# Shaping a nanobody against an S1 motif domain of ribosomal protein bS1

A phenylalanine presents its aromatic ring from a strand of the target, an S1 motif domain of small ribosomal subunit protein bS1 from Rhizobium meliloti. The binder facing it is a 122-residue nanobody.

The target sequence is: NAVVSAEVIGVNDGGIEVRLVNHEDVTAFIRRADLSRDRDEQRPERFSVGQTVDARVTNFSKKDRKIQLSIK

The starting nanobody is: QVQLQESGGGLVQPGGSLRLSCSASGSISSMLSVGWYRQALGKQRELVANIILEVYIEYIDSVKGRFTISRDNAKNMVYLQMNSLKPEDTAVYFCNADKVTRTVGLEWYDYWGQGTQVTVSS

Modelled complex:
């Protein structure tokens, strides 16, 4: 229900960095653990820069200016 | 710059309902978040309800099930439907919006209305 479309802009060992399609000035980092419910698919390297993913908003911190996303 | 103006406050008996409206002078569809905060006399301003990225809605626990936030992007309006009102809901209610832009660096803008008084008393 709280799903946004995001474009992968970076891939590293800890997860992926994404930019929100409808809010292009907003970026977020999706941790390894949030890349899949299946532990075998929690590998950041299965994503490519330029790929679009659907991710759920799981938390928002106005104080820390951060948005948490999950692909689970 | 975006200007926010609240309306719909007033005096109501416990158990009653009010609907607050917030009119924005610009588009709210580009806002990171839109929401409502309240400040009771002698207390700090606190979150009531917030819509983030049009999809993520949060409420403070004390209003869950009683208050509903909504928005109308075409009219640049944000609403707070307040049902089953209690004396503890008495406060000035403020409309809030945050906007994020990225030109040279990340910029975070915070917009507030002037507030509308809600008073719940028997």
């Amino acid at each position: 229900n709280a799903v946004v479309s995001a474009e992968v802009i970076g891939v590293n060992d800890g997860g992926i960095e994404v930019r929100l399609v409808n809010h292009e000035d907003v970026t977020a980092f999706i941790r390894r653990a949030d890349l899949s419910r299946d532990r075998d698919e929690q590998r950041p390297e299965r994503f490519s820069v330029g790929q679009t993913v659907d991710a759920r908003v799981t938390n928002f911190s106005k104080k820390d200016r951060k948005i948490q996303l999950s692909i689970k | 710059q975006v200007q926010l103006q609240e309306s719909g406050g007033g005096l109501v008996q416990p158990g009653g309902s009010l609907r607050l409206s917030c009119s924005a002078s610009g588009s709210i569809s580009s806002m990171l978040s839109v929401g409502w905060y309240r400040q009771a006399l002698g207390k700090q301003r606190e979150l009531v309800a917030n819509i983030i990225l049009e999809v993520y809605i949060e409420y403070i626990d004390s209003v869950k099930g009683r208050f509903t936030i909504s928005r109308d992007n075409a009219k640049n309006m944000v609403y707070l439907q307040m049902n089953s009102l209690k004396p503890e809901d008495t406060a000035v209610y403020f409309c809030n919006a945050d906007k994020v832009t990225r030109t040279v660096g990340l910029e975070w803008y915070d917009y507030w209305g002037q507030g509308t008084q809600v008073t719940v008393s028997s």

Every structure and binding effect here is predicted by computation, and none is measured in a laboratory. Residues are numbered sequentially along each chain, without an antibody numbering scheme.

That phenylalanine is target F60, and at the start binder L32, I52, Y56 and W108 all rest against it. Each step mutates the working design, meaning the best design so far.

1. Does the V55R variant retain less predicted affinity than the starting design? Yes, far less. Binder V55, in CDR2, sits against the small target residue A2, and with arginine there the model cannot place the nanobody reliably. A long, charged side chain probably suits this compact nonpolar contact poorly, and valine stays.

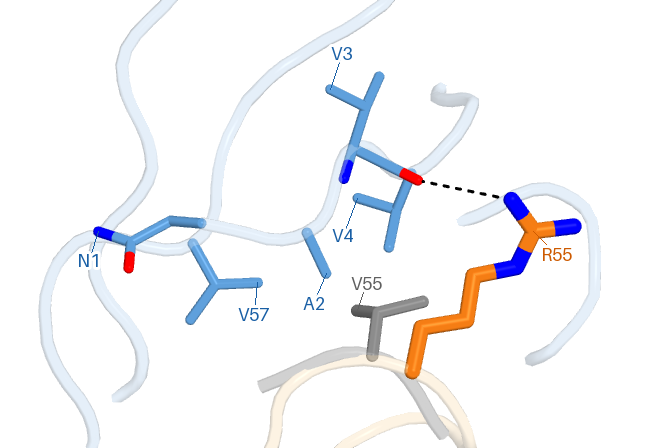
V55R is shown near target A2, V3 and V4, with the old side chain gray, the new one orange and target residues blue. Only one of the repeated predictions is pictured each time, with dashes for its possible hydrogen bonds; the text follows the consensus of the predictions, so the two can differ.

2. Relative to the working design, is R102A modelled as a tighter or a looser binder? Much looser. Binder R102, in CDR3, lies against target D25 and hydrogen bonds to its backbone. The alanine variant yields no dependable complex, plausibly because a methyl group has neither the reach nor the hydrogen bond donors. Arginine is kept.

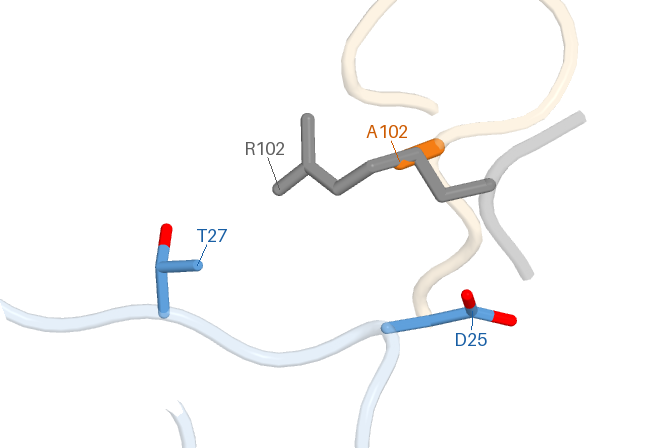
R102A is shown with target D25 and T27.

3. Does V55Y improve or worsen predicted binding? It worsens it. Tyrosine keeps the contact with target A2, extends to V3 and V4, and hydrogen bonds to the V3 backbone. However, binder L53 loses target V4, binder Y56 loses target N59, and binder E54 loses its hydrogen bond to target H23. The ring seems to gain contacts by displacing its neighbours, and it is dropped.

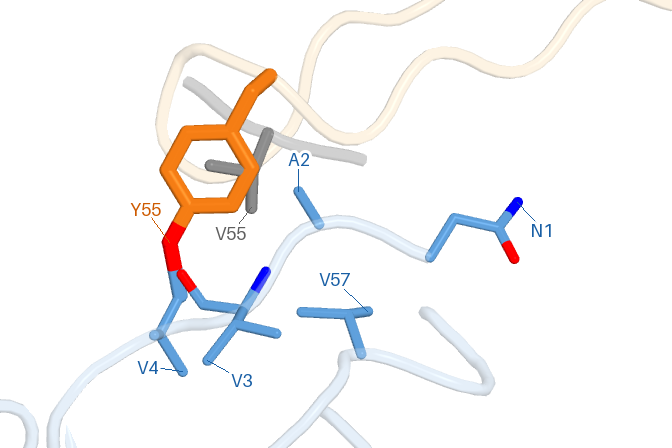
V55Y is shown with target A2, V3, V4 and V57.

4. Would you expect D98Q to loosen the nanobody's hold? Yes, the computed hold loosens. Binder D98, in CDR3, forms a salt bridge with target K62, whereas neutral glutamine only leans against it. Binder Y37 gains a hydrogen bond to that lysine, but binder V100 leaves target D25 and V26, and binder Y56 leaves target N59. These wider losses may explain the result, and the mutation is set aside.

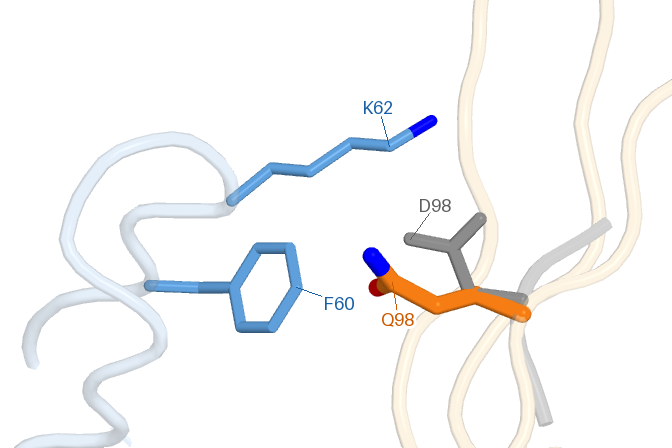
D98Q is shown with target F60 and K62.

5. Will M31V+D98Q let the binder engage the target more strongly? No, it is predicted to engage far less strongly. Binder M31, in CDR1, only grazes target H23, while glutamine again removes the charge facing target K62. No trustworthy structure emerges. The pair fares worse than D98Q alone, hinting that methionine helps support its loop, and neither mutation is kept.

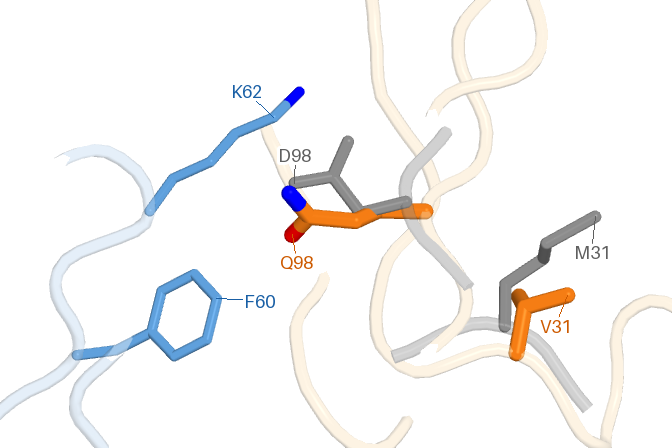
M31V+D98Q is shown with target F60 and K62.

6. Is I52T+R102Q predicted to improve on the working design? No, it is a large step backward. Binder I52, in CDR2, gives target F60 a hydrocarbon surface that threonine would make smaller and more polar. Glutamine shortens and neutralizes the side chain reaching target D25. The binding arrangement becomes uncertain, and either change could be responsible, so both are discarded.

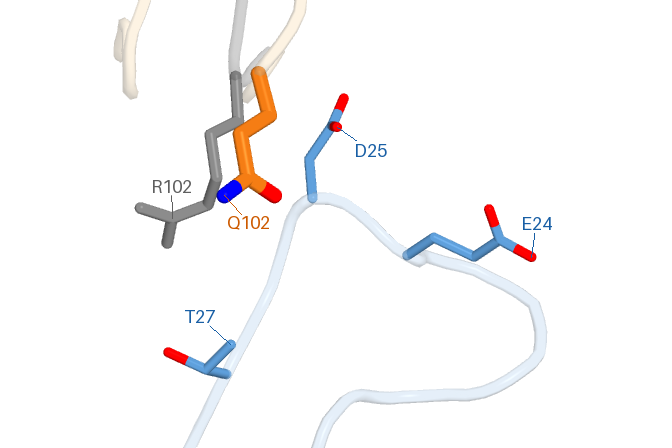
R102Q is shown with target E24, D25 and T27.

7. Does V55L retain less predicted affinity than the working design? Yes, much less. Leucine preserves the nonpolar character facing target A2, yet the model finds no convincing fit. Since arginine and tyrosine also do worse, the position probably favors valine's small, beta-branched shape. The starting sequence remains the working design.

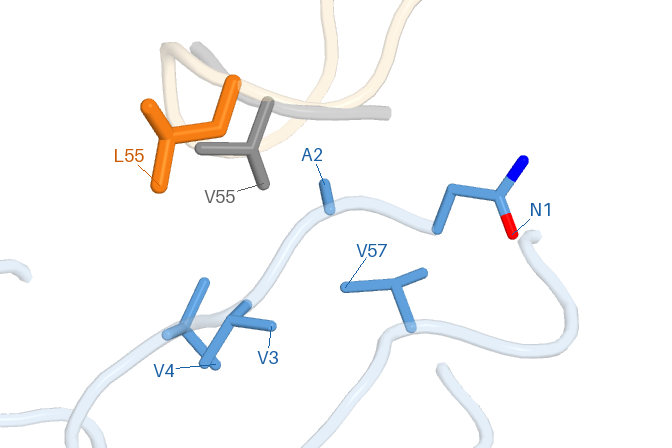
V55L is shown with target A2, V3, V4 and V57.

8. Is D98V a tighter or a looser binder in the model? Tighter. Valine gives up the salt bridge and nestles against target K62, while binder framework residue Y37 gains a hydrogen bond to that lysine. Glutamine brings this bond too, but valine does so without sacrificing contacts elsewhere. Lysine has a hydrocarbon stem beneath its charged tip, which a compact nonpolar neighbour may suit well. D98V enters the working design.

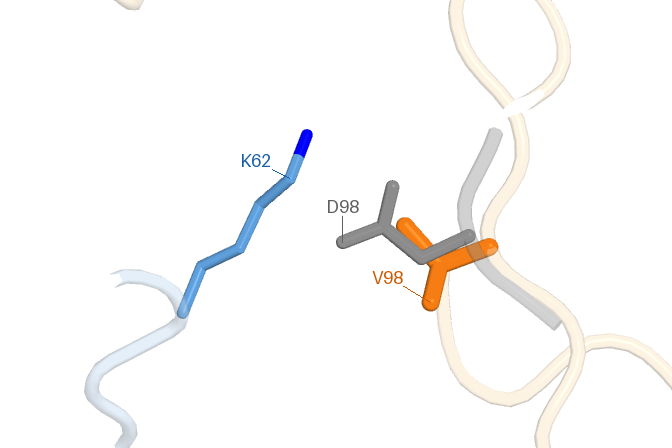
D98V is shown with target K62.

9. Can you tell whether N50M improves or worsens computed binding? It worsens it. Binder N50, in CDR2, scarcely reaches target F60, and methionine makes fuller contact with the ring. Such a pairing is usually favorable, so the contacts do not explain the decline. Asparagine stays.

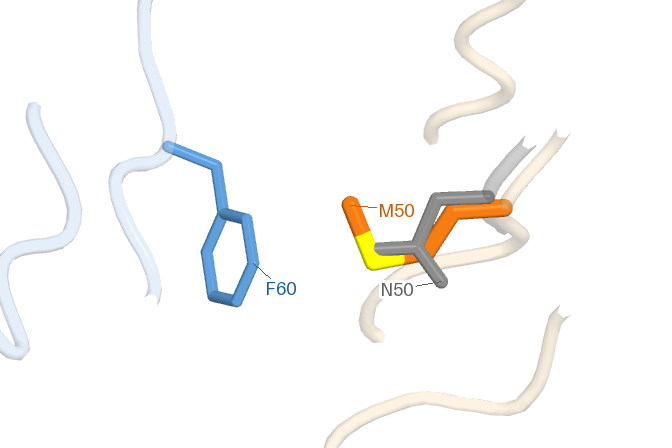
N50M is shown with target F60.

10. Would you expect N96D+T101S to loosen the hold? No, the predicted hold tightens. At binder position 96, in CDR3, a hydrogen bond to target K62 becomes a salt bridge, while position 101 only brushes target D25 before and after. Giving the lysine an acidic partner is the likelier cause, although neither mutation is tested alone. Both join D98V in the working design.

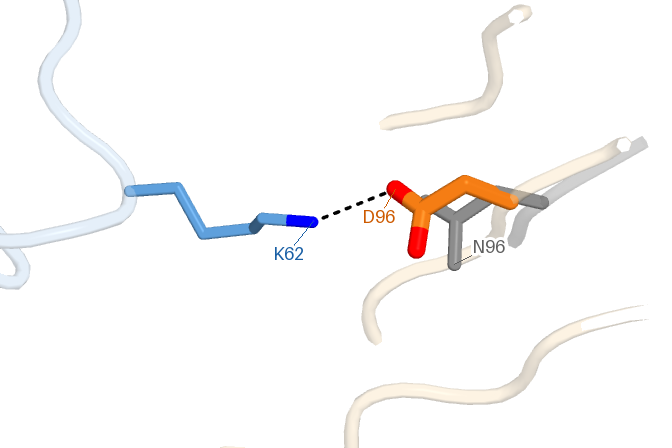
N96D is shown with target K62.

11. Will W108I let the binder engage more strongly? No, far less strongly in the prediction. Binder W108, in CDR3, spans target F60 and R65, but isoleucine reaches only R65. Binder E54 and Y56 also lose the hydrogen bonds they now make to target H23 and the T58 backbone, respectively, and binder D110 stops resting against target K62. The broad tryptophan ring appears to help seat the whole interface, and it stays.

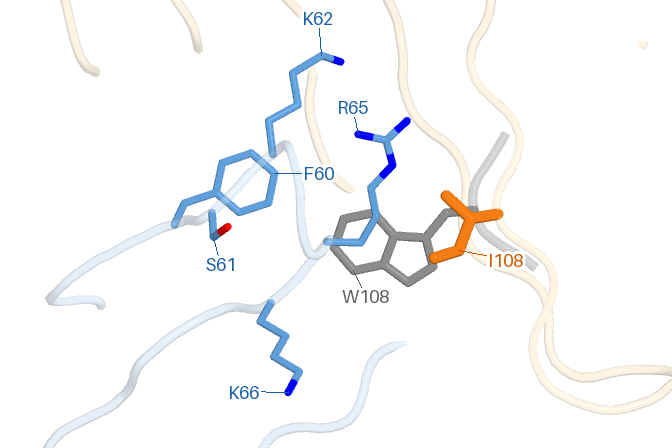
W108I is shown with target F60, K62 and R65.

12. Is S33A predicted to be an improvement on the working design? No, the two are roughly equal. Binder S33, in CDR1, lies at the fringe of target F60, and alanine settles against the ring. So small a nonpolar contact may be worth little, and serine is retained.

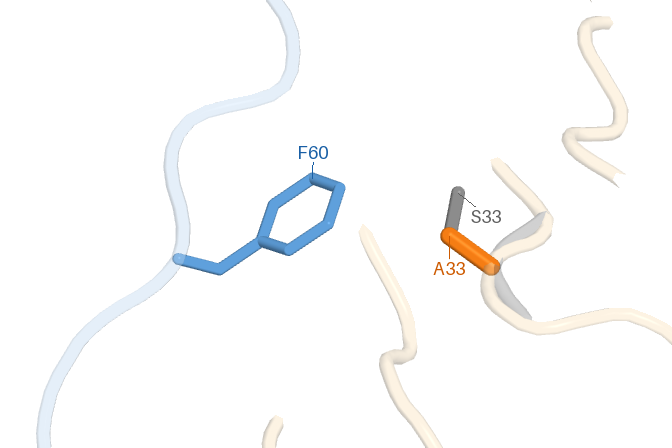
S33A is shown with target F60.

13. Does the E107Q variant retain less affinity than the working design? No, it is predicted to hold more. Neither glutamate nor glutamine at this CDR3 position touches the target consistently, so contacts offer no explanation. Removing a negative charge might alter the loop's shape or its longer-range electrostatics. E107Q is carried forward.

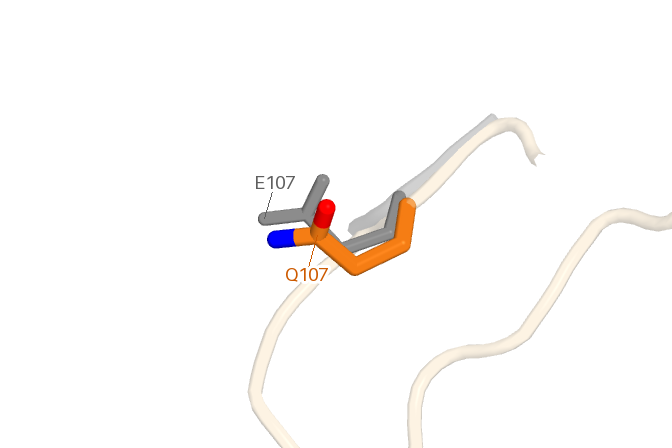
E107Q is shown, with no target residue close enough to be drawn.

14. Relative to the working design, is L53F a tighter or a looser binder? Far looser, by prediction. Binder L53, in CDR2, fits among target V4, L20, H23 and I67. Phenylalanine keeps these and adds target V26, but binder E54 loses its bond to target H23, and binder Y56 loses both its packing and its hydrogen bond with target T58. The larger ring probably pushes CDR2 out of place, so leucine stays.

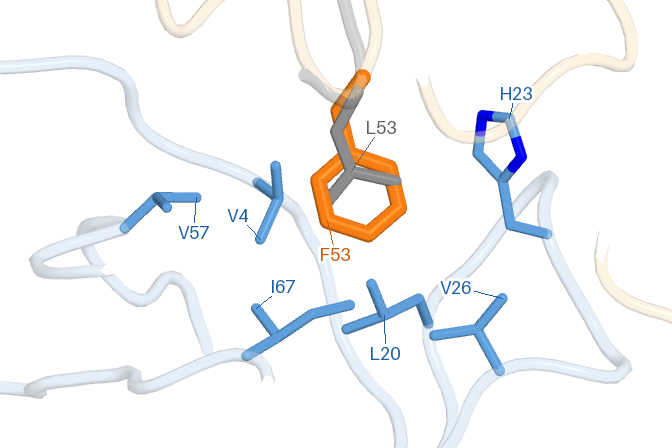
L53F is shown with target V4, L20, H23, V26 and I67.

15. Does Y56F improve or worsen modelled binding? Neither, as it looks neutral. Without its hydroxyl, this CDR2 ring still lies along target A2, V57, T58 and N59. It loses the hydrogen bond to the T58 backbone and its contact with target F60, which binder S33 now touches. The hydroxyl seems dispensable, but with no gain the working design keeps tyrosine.

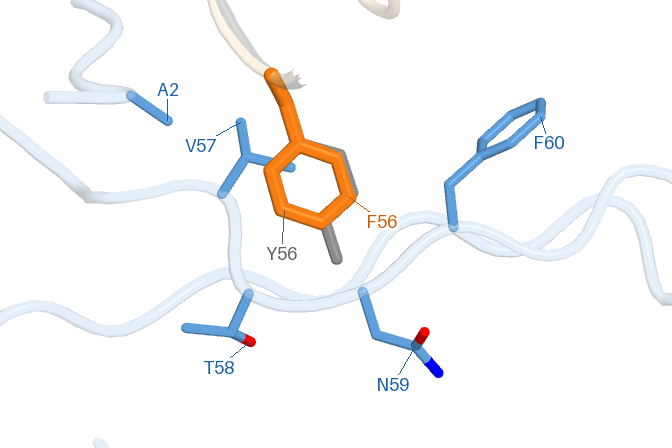
Y56F is shown with target A2, V57, T58, N59 and F60.

16. Would you expect L32H+D96Y to loosen the hold? Yes, the computed hold loosens greatly. Binder L32, in CDR1, occupies a nonpolar patch formed by target V26, F60 and I67, where histidine would introduce a polar ring. Tyrosine replaces the acidic partner of target K62 with a bulky neutral group. No reliable complex results, and the blame cannot be divided. Both mutations are rejected.

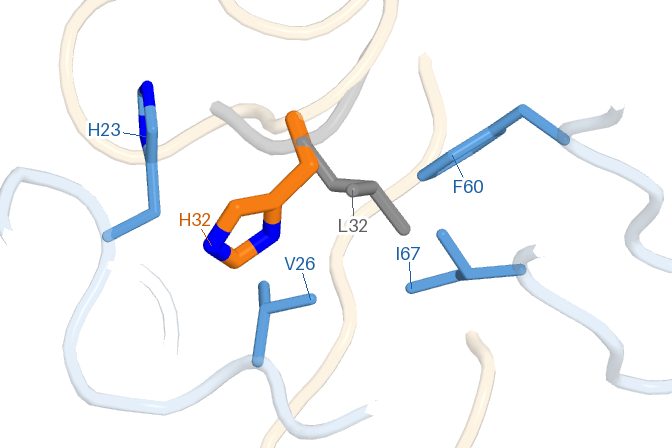
L32H is shown with target H23, V26, F60 and I67.

The best design overall carries N96D+D98V+T101S+E107Q. It is predicted to bind far better than the start, and its interface is modelled with confidence.

Its sequence is: QVQLQESGGGLVQPGGSLRLSCSASGSISSMLSVGWYRQALGKQRELVANIILEVYIEYIDSVKGRFTISRDNAKNMVYLQMNSLKPEDTAVYFCDAVKVSRTVGLQWYDYWGQGTQVTVSS

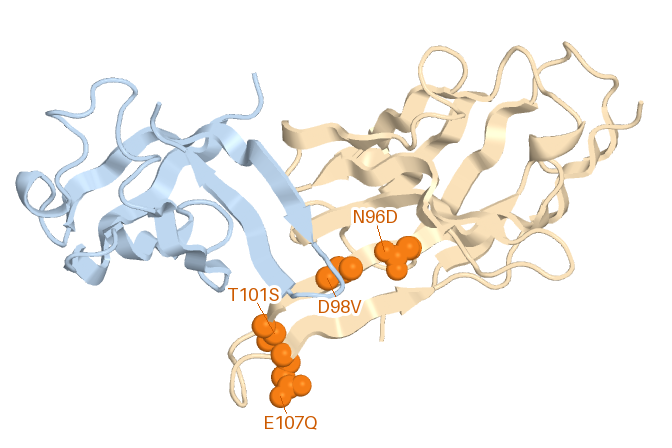
The whole final complex is shown with the target pale blue, the binder pale orange and the side chains that differ from the start as orange spheres.

What does this target want from a binder? The predictions favor nonpolar and aromatic side chains around target F60, supplied by binder L32, I52, Y56 and W108. Position 108 strongly prefers tryptophan to isoleucine, while position 56 accepts tyrosine or phenylalanine. The case for L32 and I52 is less direct, since they change only in paired mutations. Close by, size appears to matter, with leucine favored at binder position 53 and valine at 55.

Around target K62, the favored arrangement is a compact valine at binder position 98, an acid at 96 and a hydrogen bond from Y37, with binder D110 also forming a salt bridge in the final model. At binder position 102, the predictions favor a long hydrogen bond donor, the arginine that reaches target T27 and the D25 backbone. Off the interface, they prefer glutamine to glutamate at binder position 107.

They argue against enlarging binder positions 53 or 55, trimming 102 or 108, and placing methionine at 50 or glutamine at 98. An added contact does not by itself improve predicted binding, especially when neighbouring residues lose theirs.